Refining a minibinder against a YdhG-like protein

The target was a YdhG-like domain-containing protein from Devosia, possibly one domain of a longer chain. Its site spanned several strands, their adjoining loops and parts of nearby helices.

Target sequence: MKQPVATVLASHSKEMQSQLQDLRRTILAVASETDGVGTLEETLKWGQVSYLTTETGSGTTVRIDQDKKSGKAALYVSCKSNLLERYRALYPDSFAYEGDRAVIIGEQHDEAALRHVIAMALTYHLDKKKAR

Starting binder, 81 residues: QEYYKKIKKYKKYAKKIQNFPPEFFEEALKRLGNIDLNEFISIFDNEESDEPYSEESLKIMDEFVKLLEEDPEFLKKYENQ

Predicted complex (target, then binder):
């Protein structure tokens, strides 16, 4: 983990750091388990911890942060990718959603649903190519 | 035509600043009236859509570009990191 990413994660409360580290581990695990994703670039974009499919171009950027409105850990995806629309259809009861960009992750959450929504983001462009 | 020139300019700034440290965005968003970071990102990181920007989004983009152009030392402080 790069120092700027570590610094941002450490700026949170102990409880939030633990939840964001769990999200980080899940994102990296899903990437390693999913064909065509490759090694993610972990960096700061817009001052926020971000995961990019730079090596392969397979998906869209995934970001993690504490959501200021809810105070909970959140997963952020591109608001123009239609991903949240699909997430709401697939998992109406697994997460709270804010607008067209935020998946609100509680301390207790559906781990299988979380892994699937992450995979969908990380393969977003691959999935568009296959659907053609 | 003037719309597309504006968007090209906004995307040029977005590309330049996206890797800047958190301190840059903390200060910039404060100057813009404490706009939420995720809302700011959804405006400037809009690679997945062909839809026109809303008037509200264009106003925020204009205000941000104006902020950078009126205080070039602010941008310069972070460009050479």
């Amino acid at each position: 983990m790069k120092q700027p990413v570590a610094t941002v994660l450490a700026s949170h409360s102990k409880e939030m750091q633990s939840q964001l580290q769990d999200l980080r581990r899940t994102i990296l695990a899903v990437a390693s388990e999913t064909d065509g994703v490759g090694t993610l670039e972990e960096t700061l974009k817009w001052g926020q911890v971000s995961y990019l499919t730079t090596e392969t171009g397979s998906g869209t950027t995934v970001r993690i942060d504490q959501d200021k409105k809810s105070g909970k850990a959140a997963l952020y995806v591109s608001c123009k990718s239609n991903l949240l629309e699909r997430y709401r259809a697939l998992y109406p009861d697994s997460f709270a959603y804010e607008g067209d960009r935020a998946v609100i992750i509680g301390e207790q959450h559906d781990e299988a649903a979380l892994r699937h929504v992450i995979a969908m983001a990380l393969t977003y462009h691959l999935d568009k190519k296959k659907a053609r | 035509q003037e719309y597309y020139k504006k968007i090209k300019k906004y995307k040029k700034y977005a590309k330049k600043i996206q890797n800047f440290p958190p301190e840059f965005f903390e200060e910039a968003l404060k100057r813009l009236g404490n706009i939420d970071l995720n809302e700011f990102i959804s405006i400037f990181d809009n690679e997945e859509s062909d839809e026109p920007y809303s008037e509200e989004s264009l106003k925020i983009m204009d205000e941000f570009v104006k902020l950078l152009e009126e205080d070039p030392e602010f941008l310069k402080k972070y460009e050479n990191q």

All structures and binding effects described here were computed rather than measured. At the outset, binder residues I17, Q18, F25, F40, I41, F44 and D45 surrounded the target's loop residue W46, and D45 formed a salt bridge with target R63. Each trial mutated the best binder so far, called the incumbent. Residues below are the binder's unless marked as the target's.

Trial 1 combined F25S and E39M, and ranked far lower than the starting design. F25, in helix 2, had lain against target W46 and G47, whereas E39, in helix 3, had no stable contact. The mutant could not be placed reliably. Losing the aromatic ring was a plausible cause, though the mutations were not separated.

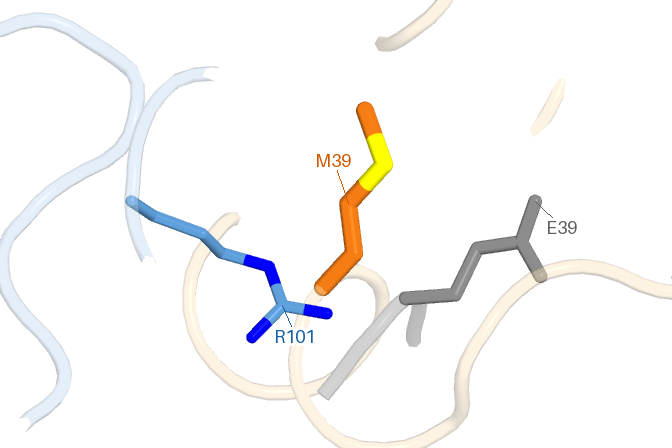
E39M near target R101, with the old side chain gray, the new one orange and target residues blue. Only one of the repeated predictions is pictured each time, with dashes for its possible hydrogen bonds; the text follows the consensus of the predictions, so the two can differ.

Trial 2, P22I with E48R, was predicted to weaken binding greatly. P22, in helix 2, had rested against target V8 and G47, and loop residue E48 had hydrogen-bonded to target H125. Again no dependable complex emerged, so neither the lost proline nor the charge reversal could be singled out.

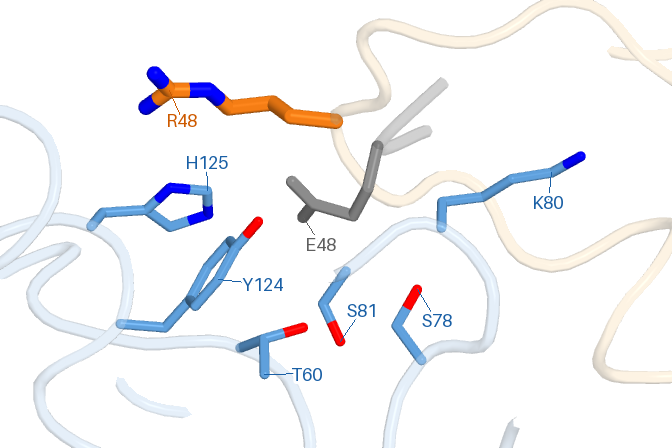
E48R with target K80, Y124 and H125.

In trial 3, Q18E and N38E gave a better predicted binder. E18, in helix 1, kept the backbone hydrogen bond and contact with target W46 and added a salt bridge to target K45. E38, in helix 3, gave up a hydrogen bond to target Y76 but stayed against its ring, and reached target R101 through packing and a backbone hydrogen bond. Nearby, N19 bonded to the backbone of target L44. Acidic side chains probably suited these basic neighbors, and both mutations were carried forward.

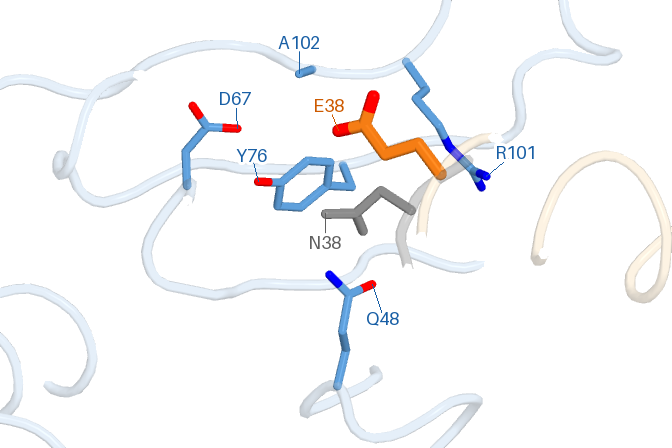
N38E with target Y76 and R101.

Trial 4 introduced F20L and E48L, which were expected to enhance affinity. Loop position 20 only grazed target L44 and G47 with either side chain. L48 exchanged the hydrogen bond to target H125 for packing against target K80, S81 and Y124, while E47 gained hydrogen bonds to target T60 and T61. Leucine may have fitted the nonpolar parts of the lysine and tyrosine, letting the loop settle. This design became the incumbent.

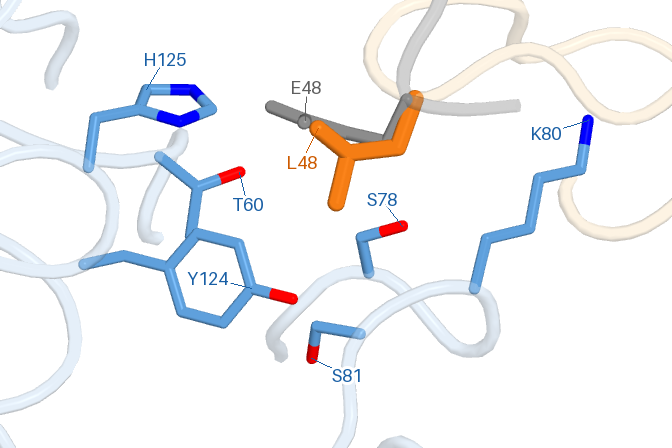
E48L with target K80, S81, Y124 and H125.

With L20R and L37I, trial 5 ranked lower. Position 20 remained peripheral. In helix 3, L37 had leaned on target Q48, but isoleucine merely brushed target W46. Branching closer to the backbone may have spoiled the fit, even though I41 picked up the lost contact.

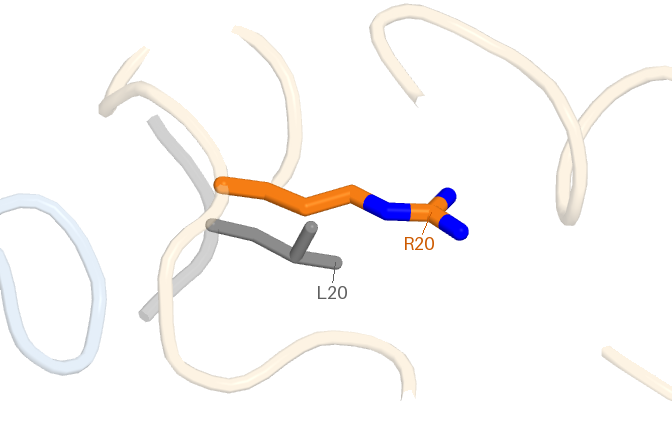
L20R, with no target residue close enough to draw.

Trial 6 paired E47L with L48S and was expected to reduce affinity. Leucine at 47 could not supply the side-chain hydrogen bonds to target T60 and T61, and serine at 48 lost the packing against target K80, S81 and Y124. The loop had apparently surrendered both its polar and its nonpolar anchor.

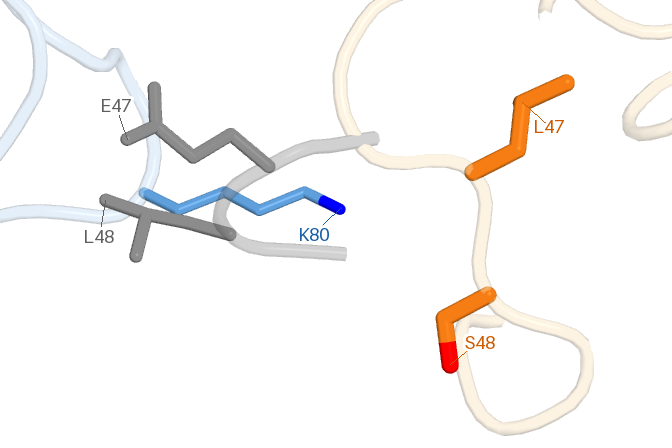
L48S and E47L near target K80, with the old binder laid onto the new pose.

E26K and E38M made trial 7 a poorer predicted binder. Position 26, in helix 2, had no lasting contact before or after, and M38 still lay against target Y76 and R101. These contacts did not explain the decline, although both mutations removed negative charge from a binder facing a basic site.

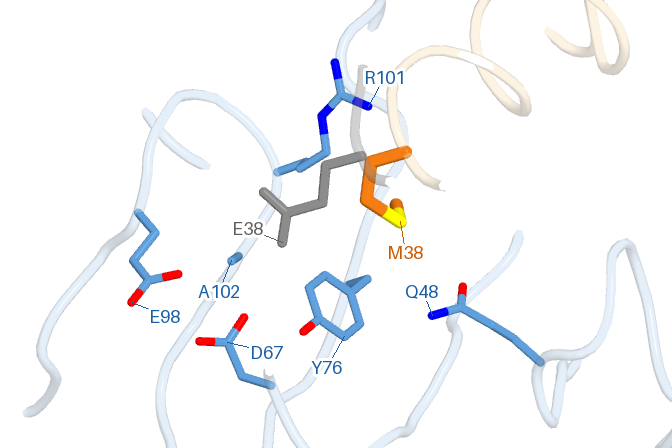
E38M with target Y76 and R101.

In trial 8, L20Y and L48T were predicted to weaken binding. Y20 only skimmed target G47. The smaller, more polar T48 met target S78 and C79 instead of the leucine's partners, and F44 lost contact with target W46, suggesting a less favorable seating.

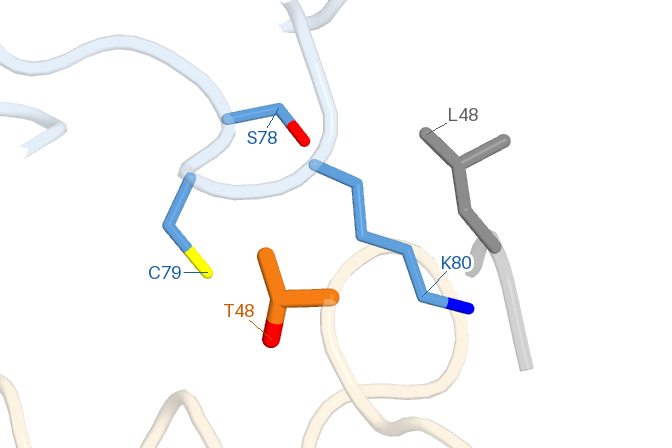
L48T with target S78, C79 and K80, the old binder laid onto the new pose.

Trial 9, E26D with F44L, ranked about level with the incumbent, which was retained. D26 came only marginally near target K68. L44, in helix 3, still met target W46, although F40 no longer did. Position 44 thus seemed not to require an aromatic ring.

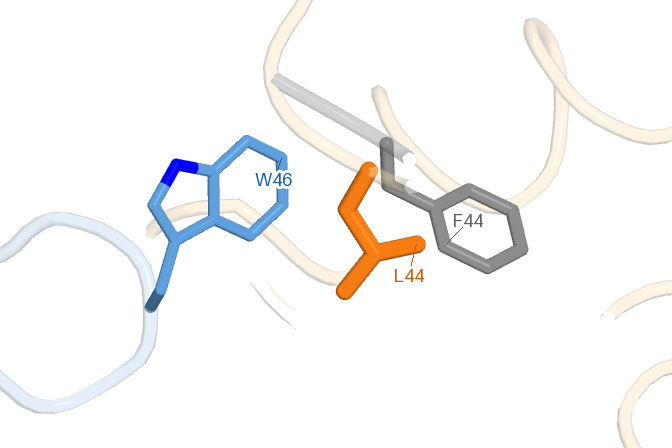
F44L beside target W46.

Trial 10 tested F25Y and L48A, and gave a much poorer predicted binder. Y25 preserved the contacts with target W46 and G47, but A48 scarcely reached target K80, and E47 lost a hydrogen bond to target T61. Shortening residue 48 was the more visible defect, though a cost from the added hydroxyl could not be excluded.

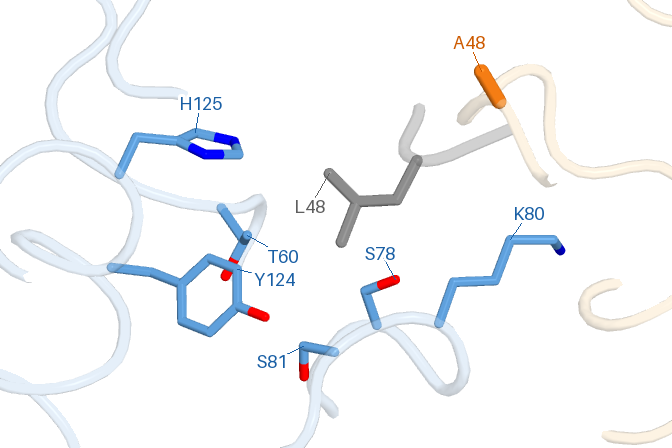
L48A with target K80, S81 and Y124.

I17L and L20R, in trial 11, were expected to reduce affinity sharply. Leucine at 17, in helix 1, lost the isoleucine's contact with target W46, while R20 stayed at the margin. Side-chain shape may have mattered beside the tryptophan, but both designs containing R20 had ranked lower, so its charge was also suspect.

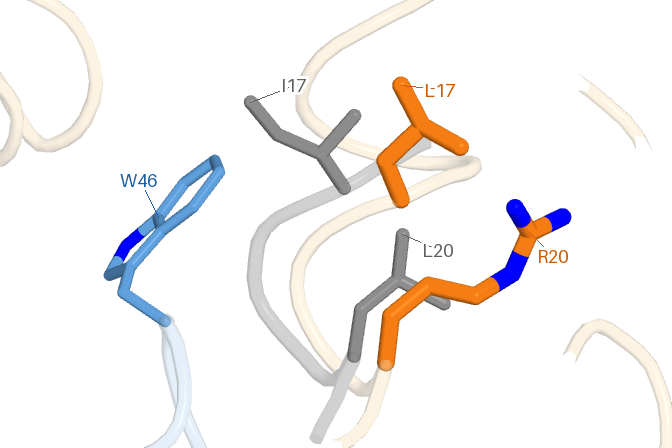
L20R and I17L, with target W46.

Trial 12 carried I43L and K76E and ranked lower. Neither position, in helices 3 and 5 respectively, engaged the target before or after. The backbone hydrogen bond from D45 to target K80 disappeared, but direct contacts offered no explanation.

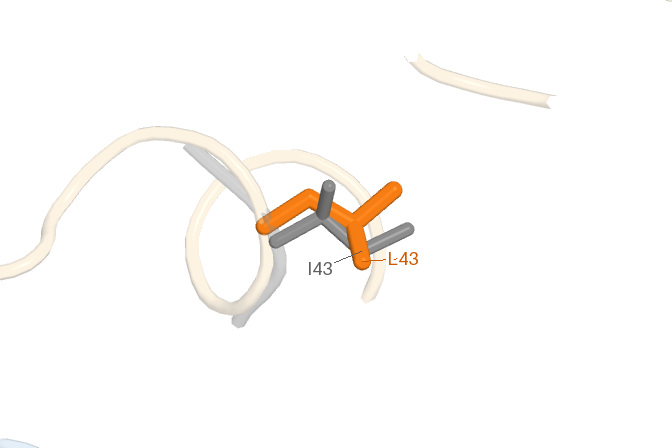
I43L, with no target residue within drawing range.

For trial 13, E18A and E47H were predicted to weaken binding substantially. A18 kept its backbone hydrogen bond to target W46, which needed no particular side chain, but lost the salt bridge to target K45. H47 left target T60 and T61 altogether. Each lost carboxylate could have contributed.

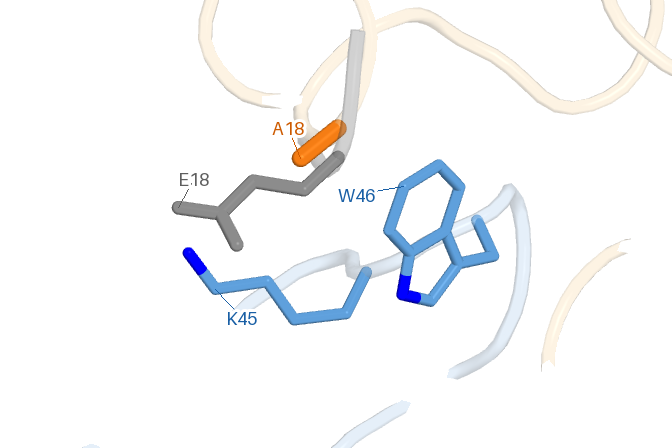
E18A with target K45 and W46.

Trial 14, N19G with L48K, ranked far lower. Glycine removed the loop's hydrogen bond to the backbone of target L44. K48 found no steady partner, and E47 lost its bonds to target T60 and T61. A positive charge was probably ill suited to a position beside target K80.

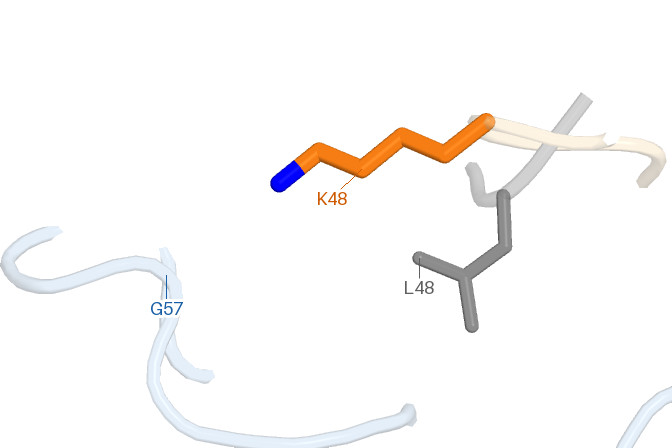
L48K and target G57, with the old binder laid onto the new pose.

N46L and E47I produced a far poorer predicted binder in trial 15. Loop residue 46 went from grazing target K80 to lying against target C79, but I47 lost target T60 and T61. E38 also ended up near the like-charged target D65. The new nonpolar contact apparently could not replace the hydrogen bonds.

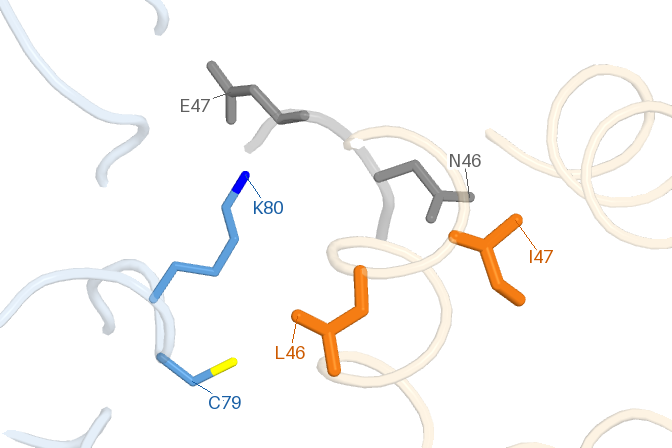
E47I and N46L near target C79 and K80, with the old binder laid onto the new pose.

In trial 16, I17V and E38L left predicted affinity essentially unchanged, and the incumbent stood. The shorter V17 made only slight contact with target W46, while L38 maintained the packing against target Y76 and R101. Unless the effects cancelled, neither full contact at 17 nor a charge at 38 was essential, which also tempered the charge explanation for trial 7.

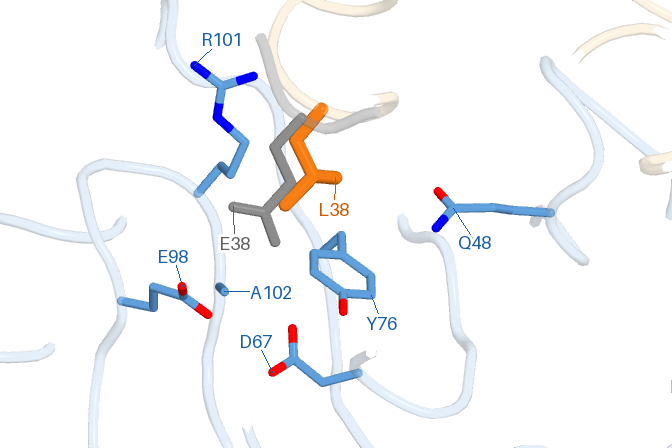
E38L with target Y76 and R101.

Trial 17 combined I41P with L48G and was expected to reduce affinity greatly. P41 still touched target W46 and R101 and added target R63, but proline lacks a backbone NH and may have strained helix 3. Glycine removed the packing at 48 entirely.

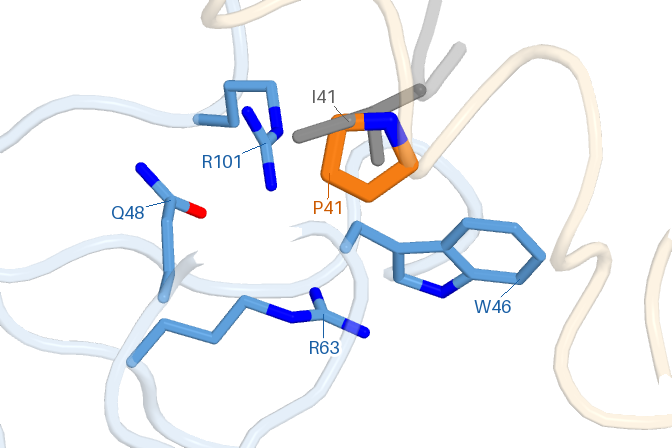
I41P with target W46, R63 and R101.

With L37V and S42P, trial 18 ranked far lower. V37 no longer reached target Q48. Position 42, previously on the fringe of the site, pressed its proline against target C79, while E38 lost its contact with target R101. A shorter side chain and a distorted helix 3 were both plausible causes.

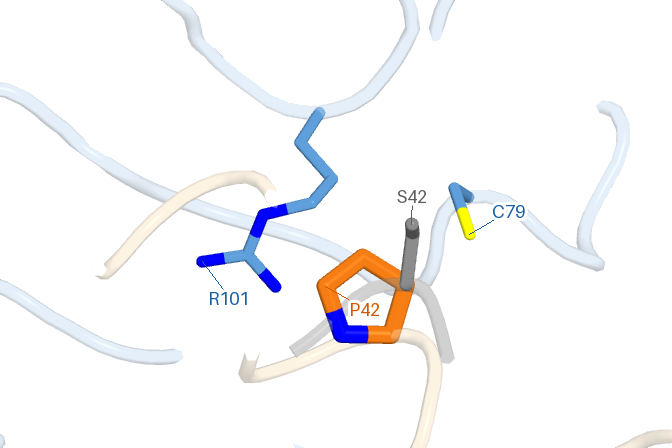
S42P with target C79 and R101.

The best design was therefore that of trial 4, carrying Q18E, F20L, N38E and E48L. It ranked far higher than the starting binder, and its interface was predicted with confidence.

Final sequence: QEYYKKIKKYKKYAKKIENLPPEFFEEALKRLGNIDLEEFISIFDNELSDEPYSEESLKIMDEFVKLLEEDPEFLKKYENQ

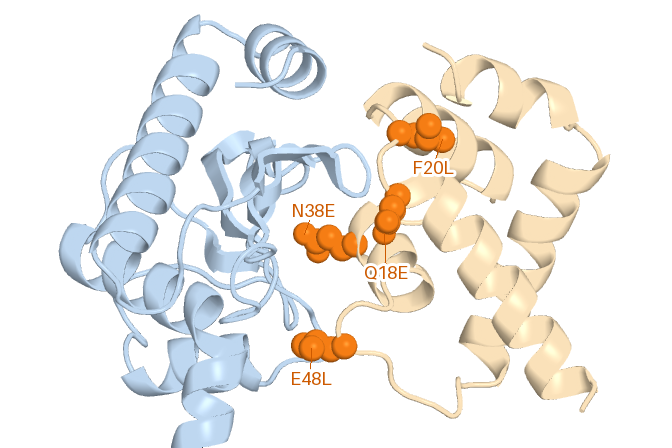
The final complex, with the target pale blue, the binder pale orange and side chains that differ from the start as orange spheres.

For this target, the predictions favored a largely nonpolar cradle around target W46, built from I17, F25, F40, I41 and F44, with valine at 17 and leucine at 44 apparently tolerated. Around it they favored glutamate at 18 for target K45, asparagine at 19 for the target backbone, leucine at 37 for target Q48, and glutamate or leucine at 38 against target Y76 and R101. In the loop after helix 3, the preferred design used D45 to pair with target R63, E47 to hydrogen-bond with target T60 and T61, and L48 to cover target K80, S81 and Y124.

The predictions disfavored designs with small, polar or basic residues at 48, replacements for E47, serine or tyrosine at 25, arginine at 20, branching near the backbone at 37, or new prolines in helix 3. Because every trial changed two residues, these preferences remained inferences from paired mutations.